# Reading an antibody interface with a terminase small subunit

An arginine on a short loop between helices is the most distinctive residue of this site on the terminase small subunit of Frigoriglobus tundricola. The binder was an antibody Fv.

Target sequence: MALNSRQLRFIAAYLQGLREGTPCATTAYLSAGYRASRESAHASASRLLASEPVQQLVRPAAQAIEAARLQQVRGLEAMRDQIMEQYGSAPVHTE

Starting design: VH: QVQLQESGAEVMKPGASVKISCKATGYTFTDDYTEWMKQRPGGGLEYIGEINPKNGETYYNEKFKGKATFTADTSSNTAYMQLSSLTSEDSAVYYCAREDISGRYWGQGTTLTVSS VL: DIELTQSPATLSVTPGDSVSLSCRASQSVGSFLHWYQQKSHEPPRLLIKYASQLASGIPSRFSGSGSGTDFTLSINSVETEDFGMYFCGQDYPGPITFGGGTKLEIK

In silico complex, binder last:
């Protein structure tokens, strides 16, 4: 199913938010150039995100983003565990 | 390159209707919205509304509801705006436009003169 | 509708001068504010998109700044080809609106 340029801009903006850890369909909808009223943007964004043509692209990309994020976290946890094993039980700094 | 070629200048009497065309080349017509703008002499630009050529969905600025009607013909890659019940307030240059992430591309404009 | 107010209405300058044009929105438009140049009998030409991004083919003497409600277009060392009308336009959700314009004219 072919997507128009606003649908593609919406997907790109939504996925960018997902990569940054702050996904927001309403923000992506507004960034895509839709001329809906601000009051109705939330409902329209939710419908657009849930639509099958959009989900055919978003679903696999979101899965890939999450997989990459988990790989990064596991790498950092392994590094933390190696440090703790080598240098003893120093207090852990919180972020 | 993206080009929007509008139909030629029109001189009309009050009460008539006119249909302005906007032929698109250099992009996939059904991929983007076609926007319509009005500019009166010495005045600023006004947004009339837009059409999605893929499915015919329209959005009209409230000011122009009942005045303007948009259609699109995907077989000729042409968008149309019809203006009805013309008055002297409709005398203006009318632009079609197309927006993507690189910018907004404007047609050359159609001058409409409504006089008795 | 979001109203855009441009000032000044007219700027009279000598080539080589640097100028700033103002556009103020009646409510926040984020960065969805664009600047256009229009010469007599021509369609608008995009100069600056999204408040501060220089459009393709536009000389670097043009720049834009601002976000939210207050925006500025700057022209560093005006050239004779720069005289004409300048409009701001916003495409935040809802109807697109434009400012009334600033005329840049030779002194």
């Amino acid at each position: 199913m072919a997507l128009n340029s606003r649908q593609l801009r919406f997907i790109a903006a939504y996925l960018q938010g997902l990569r940054e850890g702050t996904p927001c369909a309403t923000t992506a909808y507004l960034s895509a150039g839709y001329r809906a009223s601000r009051e109705s943007a939330h409902a329209s964004a939710s419908r657009l995100l849930a639509s099958e043509p959009v989900q055919q692209l978003v679903r696999p990309a979101a899965q890939a983003i999450e997989a990459a994020r988990l790989q990064q976290v596991r790498g950092l946890e392994a590094m933390r565990d190696q440090i703790m094993e080598q240098y003893g039980s120093a207090p852990v700094h919180t972020e | 390159q993206v080009q929007l070629q509008e139909s030629g200048a029109e001189v009309m009497k009050p009460g008539a209707s006119v249909k302005i065309s906007c032929k698109a080349t250099g992009y996939t017509f059904t991929d983007d919205y076609t926007e319509w703008m009005k500019q009166r002499p010495g005045g600023g630009l006004e947004y009339i509304g837009e059409i999605n050529p893929k499915n015919g969905e329209t959005y009209y600025n409230e000011k122009f509801k009942g005045k303007a009607t948009f259609t699109a013909d995907t077989s000729s890659n042409t968008a149309y705006m019809q203006l009805s019940s013309l008055t002297s307030e409709d005398s203006a240059v009318y632009y079609c436009a197309r927006e993507d992430i690189s910018g907004r591309y404007w047609g050359q404009g159609t001058t409409l003169t409504v006089s008795s | 509708d979001i109203e855009l107010t441009q000032s000044p209405a007219t700027l009279s300058v000598t080539p080589g001068d640097s100028v700033s044009l103002s556009c103020r929105a009646s409510q926040s438009v984020g960065s969805f504010l664009h600047w256009y140049q229009q010469k007599s009998h021509e369609p608008p030409r995009l100069l600056i998109k999204y408040a501060s991004q220089l459009a393709s083919g536009i000389p670097s003497r043009f720049s834009g700044s601002g976000s939210g409600t207050d925006f500025t277009l700057s022209i560093n060392s005006v050239e004779t080809e720069d005289f004409g009308m300048y409009f701001c336009g916003q495409d935040y959700p809802g109807p697109i609106t434009f400012g009334g314009g600033t005329k840049l004219e030779i002194k």

All structures were computed, and every statement about binding is a prediction from a modelled interface, not a measurement. Binder residues are marked HC (heavy chain) or LC (light chain) and numbered sequentially along each chain, not by an antibody scheme. Unmarked residues belong to the target. Each mutant was built from, and compared with, the best design so far, called the incumbent.

## 1. HC Tyr33

The first mutant had asparagine in place of HC Tyr33, in CDR-H1, and the predicted verdict was an impaired binder. The tyrosine had rested against Arg6, whereas the mutant could not be placed reliably on the target. An aromatic ring offers arginine a broad surface, which a small amide probably could not replace.

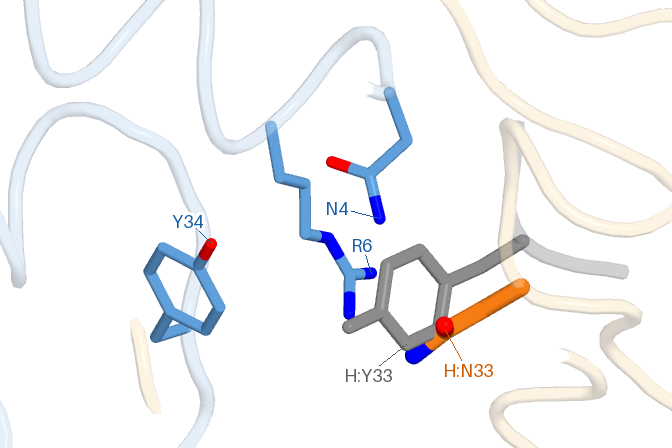
Asparagine in place of HC Tyr33 near Asn4, Arg6 and Tyr34, with the old side chain gray, the new one orange and target residues blue. Each close-up shows one of several predicted models, with close polar atoms joined by dashes; the description keeps to bonds found in a majority of the models.

## 2. HC Glu99

Against the incumbent, arginine in place of HC Glu99, in CDR-H3, likely lost on binding. The glutamate had formed a salt bridge with Arg9. The mutant's position was uncertain, but reversing the charge presumably turned attraction into repulsion.

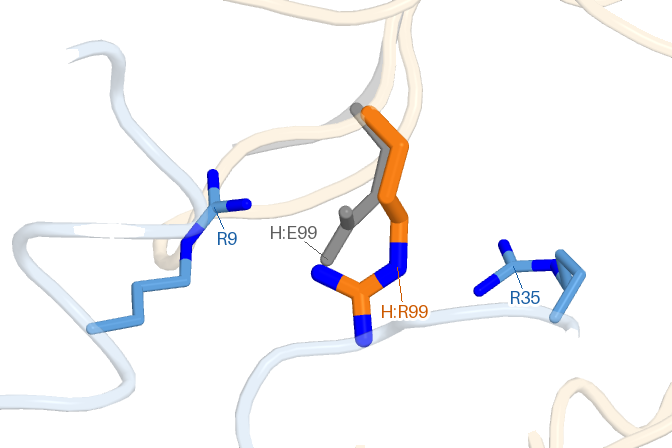
Arginine in place of HC Glu99, laid onto the earlier design's pose, with Arg9 and Arg35.

## 3. HC Asp31 and HC Lys54

With asparagine in place of HC Asp31 (CDR-H1) and glutamine in place of HC Lys54 (CDR-H2), affinity was estimated to be far higher than the incumbent's. This mutant became the incumbent.

HC Asn31 kept the main-chain hydrogen bond with Ser5, and HC Gln54 kept the bond to the backbone of Ala2, while HC Ile101 eased away from Arg9. These contacts did not explain the gain. Removing a lysine may have suited the arginine-rich site, but neither change was tested alone.

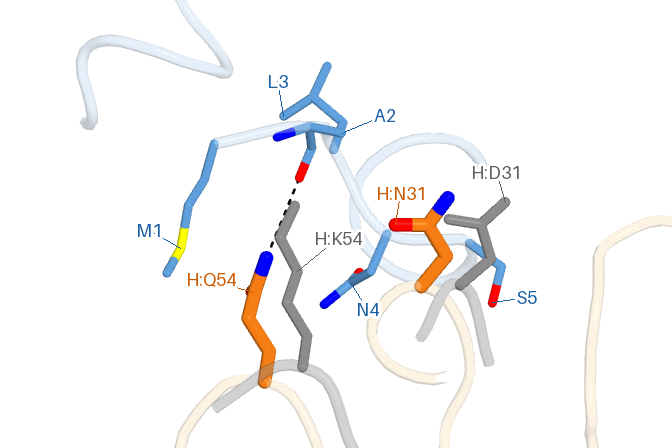
Asparagine in place of HC Asp31 and glutamine in place of HC Lys54, with target residues Met1 to Ser5.

## 4. HC Glu35 and HC Ile101

Aspartate in place of HC Glu35 (CDR-H1), together with leucine in place of HC Ile101 (CDR-H3), gave a predicted verdict of impaired binding. The glutamate had been salt-bridged to Arg6, but the shorter aspartate held no lasting contact. The leucine settled against Ser5, Leu8 and Arg9, which the isoleucine had only grazed. The lost bridge was a plausible cause, although the pairing left this open.

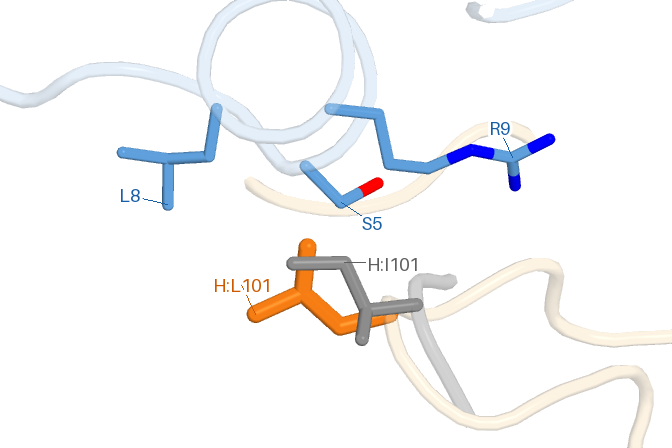
Leucine in place of HC Ile101, with Ser5, Leu8 and Arg9.

## 5. HC Gln54 and HC Ile101

Lysine in place of HC Gln54, combined with leucine in place of HC Ile101, likely lost to the incumbent on binding. The restored lysine only brushed Ala2, whose backbone the glutamine had hydrogen-bonded. The leucine lay against Ser5 and Arg9, and HC Glu99 lost a salt bridge with Arg6. Either change could have been responsible.

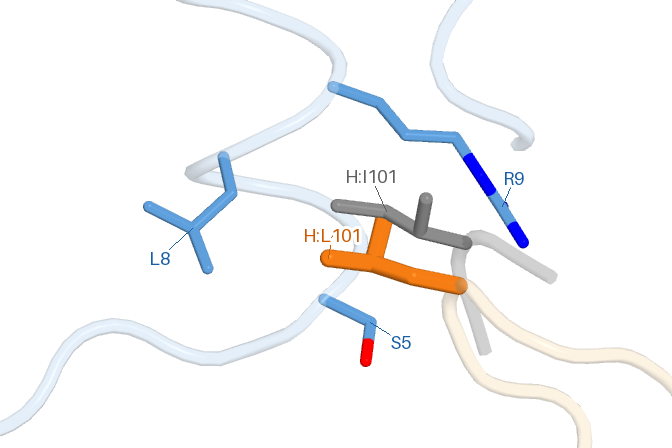
Leucine in place of HC Ile101, beside Ser5, Leu8 and Arg9.

## 6. HC Glu99

With aspartate in place of HC Glu99, estimated affinity was higher than the incumbent's, and the change was carried forward. The aspartate kept the salt bridges with Arg6 and Arg9, though it gave up the glutamate's packing on Arg9 and main-chain bond to Ser5. HC Gln54 also came to rest against Asn4. A shorter, less flexible acid may have held the same arginines at a lower entropic cost.

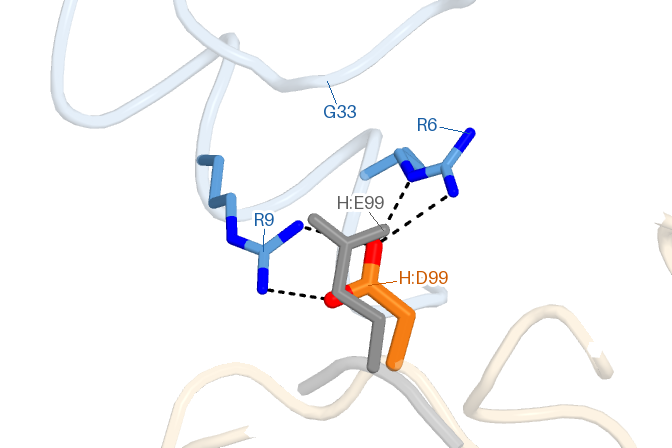
Aspartate in place of HC Glu99, with Arg6, Arg9 and Gly33.

## 7. HC Asp99

For alanine in place of HC Asp99, the predicted verdict was an impaired binder. The bridges to Arg6 and Arg9 vanished, leaving only a glancing contact with Ser5. HC Gln54 lost its packing on Asn4, and HC Asp100 its main-chain bond to Arg9. Taken with the arginine and aspartate mutants, this suggested that shortness helped only if the negative charge remained.

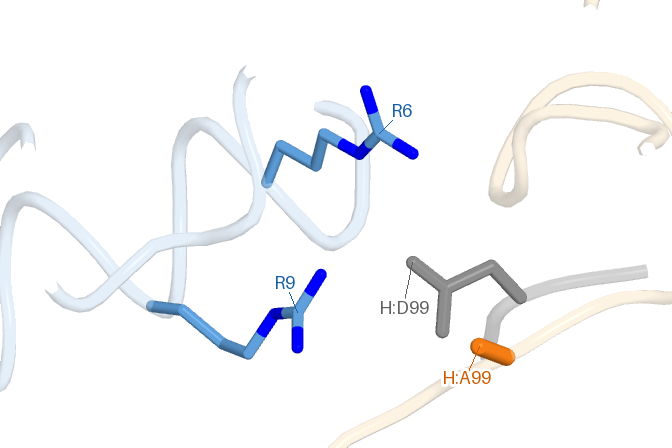
Alanine in place of HC Asp99, with Arg6 and Arg9.

## 8. HC Tyr59

Against the incumbent, arginine in place of HC Tyr59, in CDR-H2, likely lost on binding. Both side chains lay against Arg35, so the contact survived while its chemistry changed. A ring capable of cation–π attraction had given way to a like charge, probably a poorer partner.

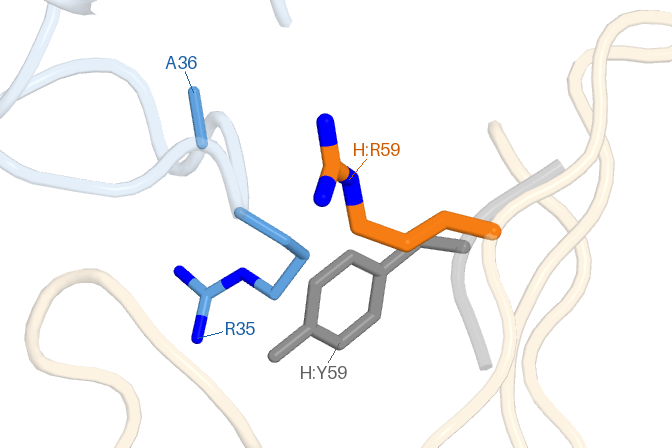
Arginine in place of HC Tyr59, with Arg35 and Ala36.

## 9. HC Tyr33 and LC Ile96

With aspartate in place of HC Tyr33 and glutamine in place of LC Ile96 (CDR-L3), affinity was estimated to be far lower than the incumbent's. The original residues had supported Arg6 and Arg35, respectively, and the mutant yielded no dependable arrangement on the target. Added negative charge apparently could not make up for lost aromatic and aliphatic surface, though the share of each change was unknown.

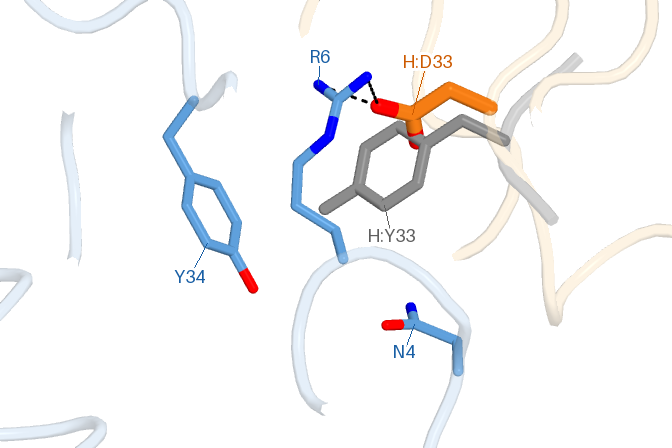
Aspartate in place of HC Tyr33, with Asn4, Arg6 and Tyr34.

## 10. LC Phe32

Asparagine in place of LC Phe32, in CDR-L1, earned a predicted verdict of improved binding, and the mutant became the incumbent. The phenylalanine had simply leaned on Ser31. The asparagine kept that contact and added a hydrogen bond to the serine's backbone.

LC Tyr50 gained hydrogen bonds to Arg9 and the Ser31 backbone, and HC Glu50 recovered a salt bridge with Arg35. In exchange, HC Gln54 lost its packing on Asn4, and LC Tyr92 a hydrogen bond to Arg38. A small amide seemed to suit this polar helix end better than a bulky ring.

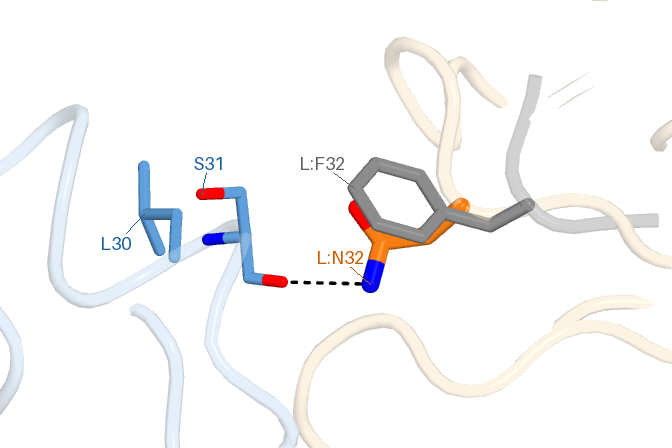
Asparagine in place of LC Phe32, with Leu30 and Ser31.

## 11. HC Asp100 and LC Gln27

Glutamate in place of HC Asp100 (CDR-H3), with alanine in place of LC Gln27 (CDR-L1), likely lost heavily on binding. The glutamate kept the main-chain bond to Arg9 but not the aspartate's hydrogen bond to Ser5. The alanine gave up a faint contact with Arg38.

HC Gln54 and LC Asn32 also lost their bonds to the target backbone, and HC Glu50 its packing on Arg35. The longer acid may have unsettled the fit, but its effect was not isolated.

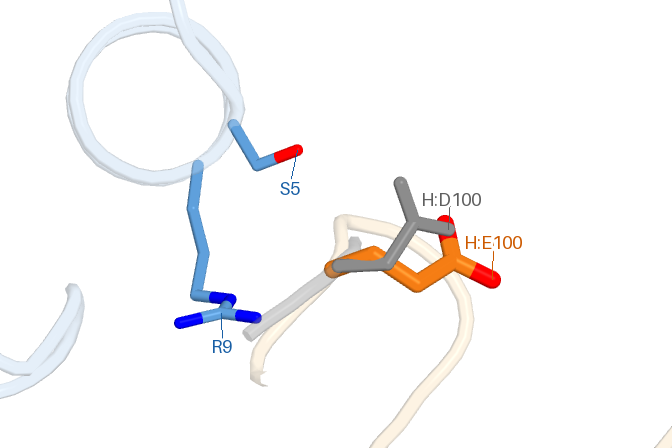
Glutamate in place of HC Asp100, with Ser5 and Arg9.

## 12. HC Tyr59

With asparagine in place of HC Tyr59, estimated affinity fell far below the incumbent's. Like the tyrosine, the asparagine touched Arg35, and it added a hydrogen bond to that residue's backbone. HC Glu35 gained a bridge to Arg35, and LC Tyr92 reached Ser31. However, HC Glu50 no longer packed on Arg35, the positive HC Arg104 came close to it, and LC Asn32 let go of Ser31. The new bonds seemed a poor trade for the ring.

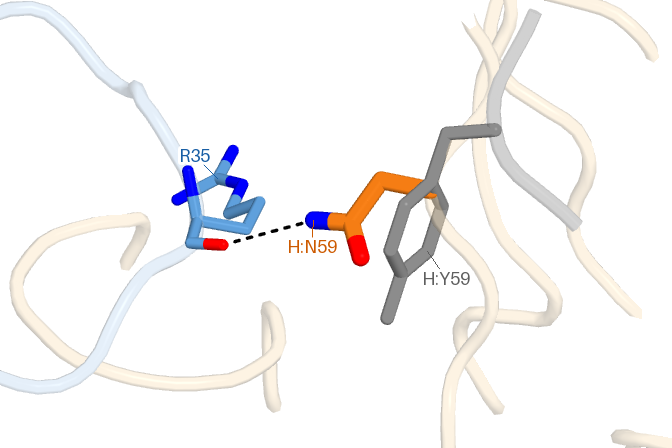
Asparagine in place of HC Tyr59, with Arg35.

## 13. LC Tyr92

For phenylalanine in place of LC Tyr92, in CDR-L3, the predicted verdict was an impaired binder. The tyrosine had lain against Leu30 and Arg38 and bonded to Arg35 through its own main chain. The phenylalanine touched only Leu30 and Ser31.

Among other shifts, HC Asp100 and HC Ile101 lost hydrogen bonds to Ser5, while HC Asp99 gained one, and HC Arg104 approached Arg35. The hydroxyl may have helped to position the ring and its loop.

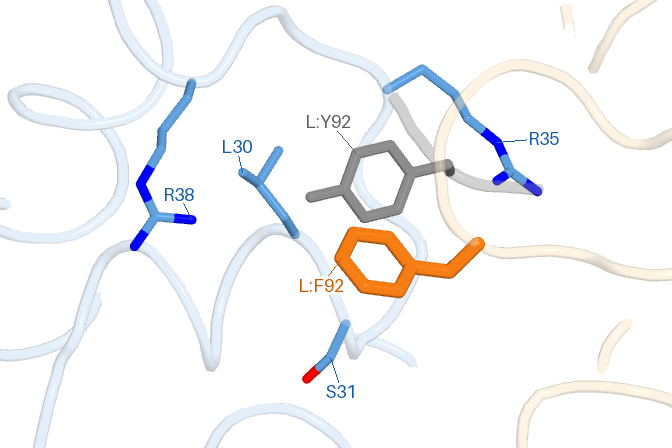
Phenylalanine in place of LC Tyr92, with Leu30, Ser31, Arg35 and Arg38.

## 14. HC Tyr59

Against the incumbent, glutamine in place of HC Tyr59 likely lost on binding by a wide margin. It kept contact with Arg35 and bonded to its backbone, as asparagine had. Yet HC Glu50 again lost its packing on Arg35, HC Glu35 its bridge to Arg6, and HC Asp100 its bond to Ser5. Since arginine and both amides fell short, the aromatic ring was probably what mattered.

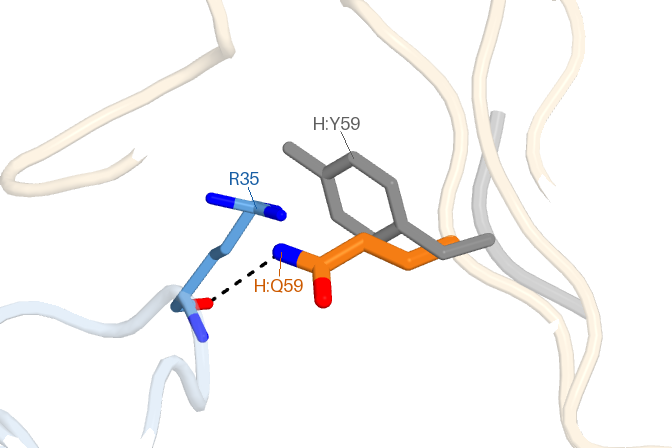
Glutamine in place of HC Tyr59, with Arg35.

## 15. HC Gln54

With serine in place of HC Gln54, affinity was estimated to be far lower than the incumbent's. The glutamine had hydrogen-bonded to Asn4 and the Ala2 backbone, whereas the serine made no persistent contact. It was presumably too short to reach the target's N-terminal loop.

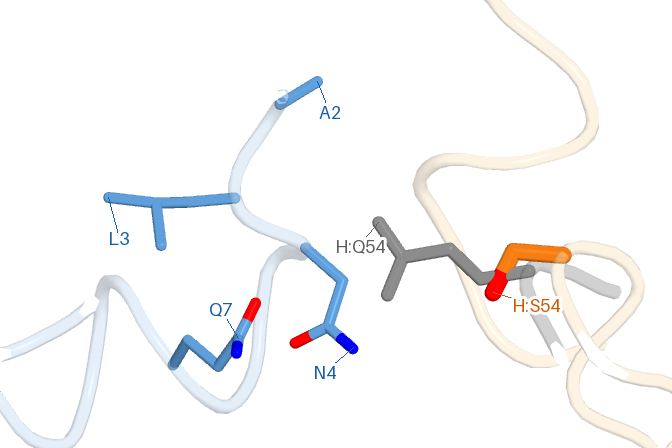
Serine in place of HC Gln54, with Ala2, Leu3, Asn4 and Gln7.

## 16. HC Ile101

For leucine in place of HC Ile101, the predicted verdict was an equivalent binder, and the incumbent stayed. The isoleucine had touched Leu8 and bonded to Ser5 through its main chain. The leucine traded that bond for broader packing across Ser5, Leu8 and Arg9. This tie hinted that the accompanying changes caused the losses in mutants 4 and 5, although the background there was different.

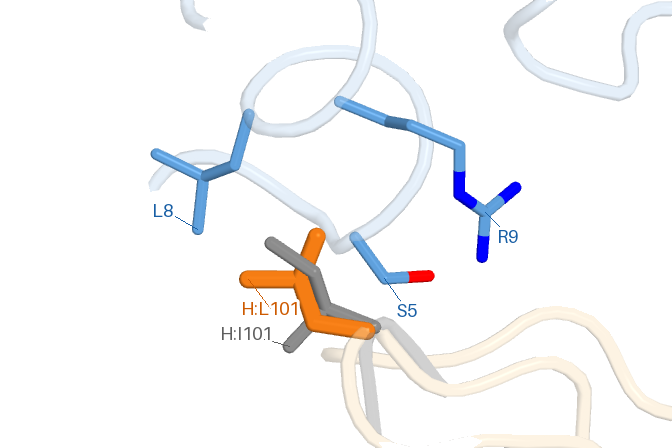
Leucine in place of HC Ile101, shown with Ser5, Leu8 and Arg9.

## The resulting design

The best design overall was mutant 10, which carried HC Asn31, HC Gln54, HC Asp99 and LC Asn32. Its interface was modelled with confidence, and it was predicted to bind far better than the start.

Final design: VH: QVQLQESGAEVMKPGASVKISCKATGYTFTNDYTEWMKQRPGGGLEYIGEINPQNGETYYNEKFKGKATFTADTSSNTAYMQLSSLTSEDSAVYYCARDDISGRYWGQGTTLTVSS VL: DIELTQSPATLSVTPGDSVSLSCRASQSVGSNLHWYQQKSHEPPRLLIKYASQLASGIPSRFSGSGSGTDFTLSINSVETEDFGMYFCGQDYPGPITFGGGTKLEIK

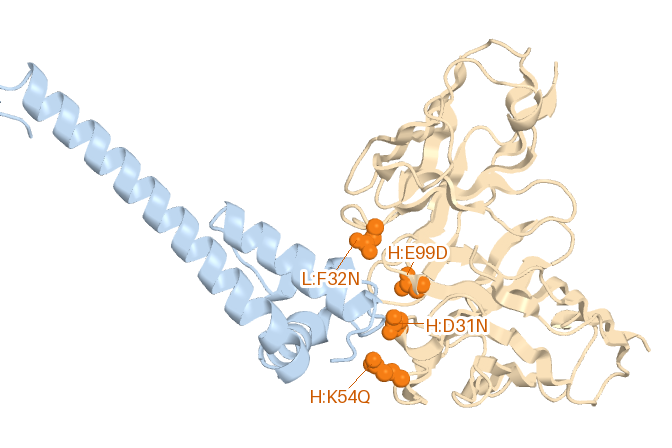
The whole final complex, with the target pale blue, the binder pale orange and side chains that differ from the start as orange spheres.

## What the target wanted

The predictions favored meeting Arg6, Arg9 and Arg35 with both acids and packing surfaces. HC position 99 needed an acid, preferably aspartate, for Arg6 and Arg9. HC Glu35 and HC Glu50 supplied further salt bridges. Tyrosine was preferred at HC 33 against Arg6, at HC 59 against Arg35, and at LC 92 against Leu30 and Arg38.

At the polar edges, the predictions favored amides: glutamine at HC 54 to reach Ala2 and Asn4, and asparagine at LC 32 to bond with the Ser31 backbone. HC 101 accepted isoleucine or leucine. The case for HC Asn31, HC Glu35, HC Asp100 and LC Ile96 was less certain, because they were changed only in pairs.

The changes to avoid were positive charge facing the arginines, small polar residues in place of the tyrosines that supported them, and side chains too short to reach their partners.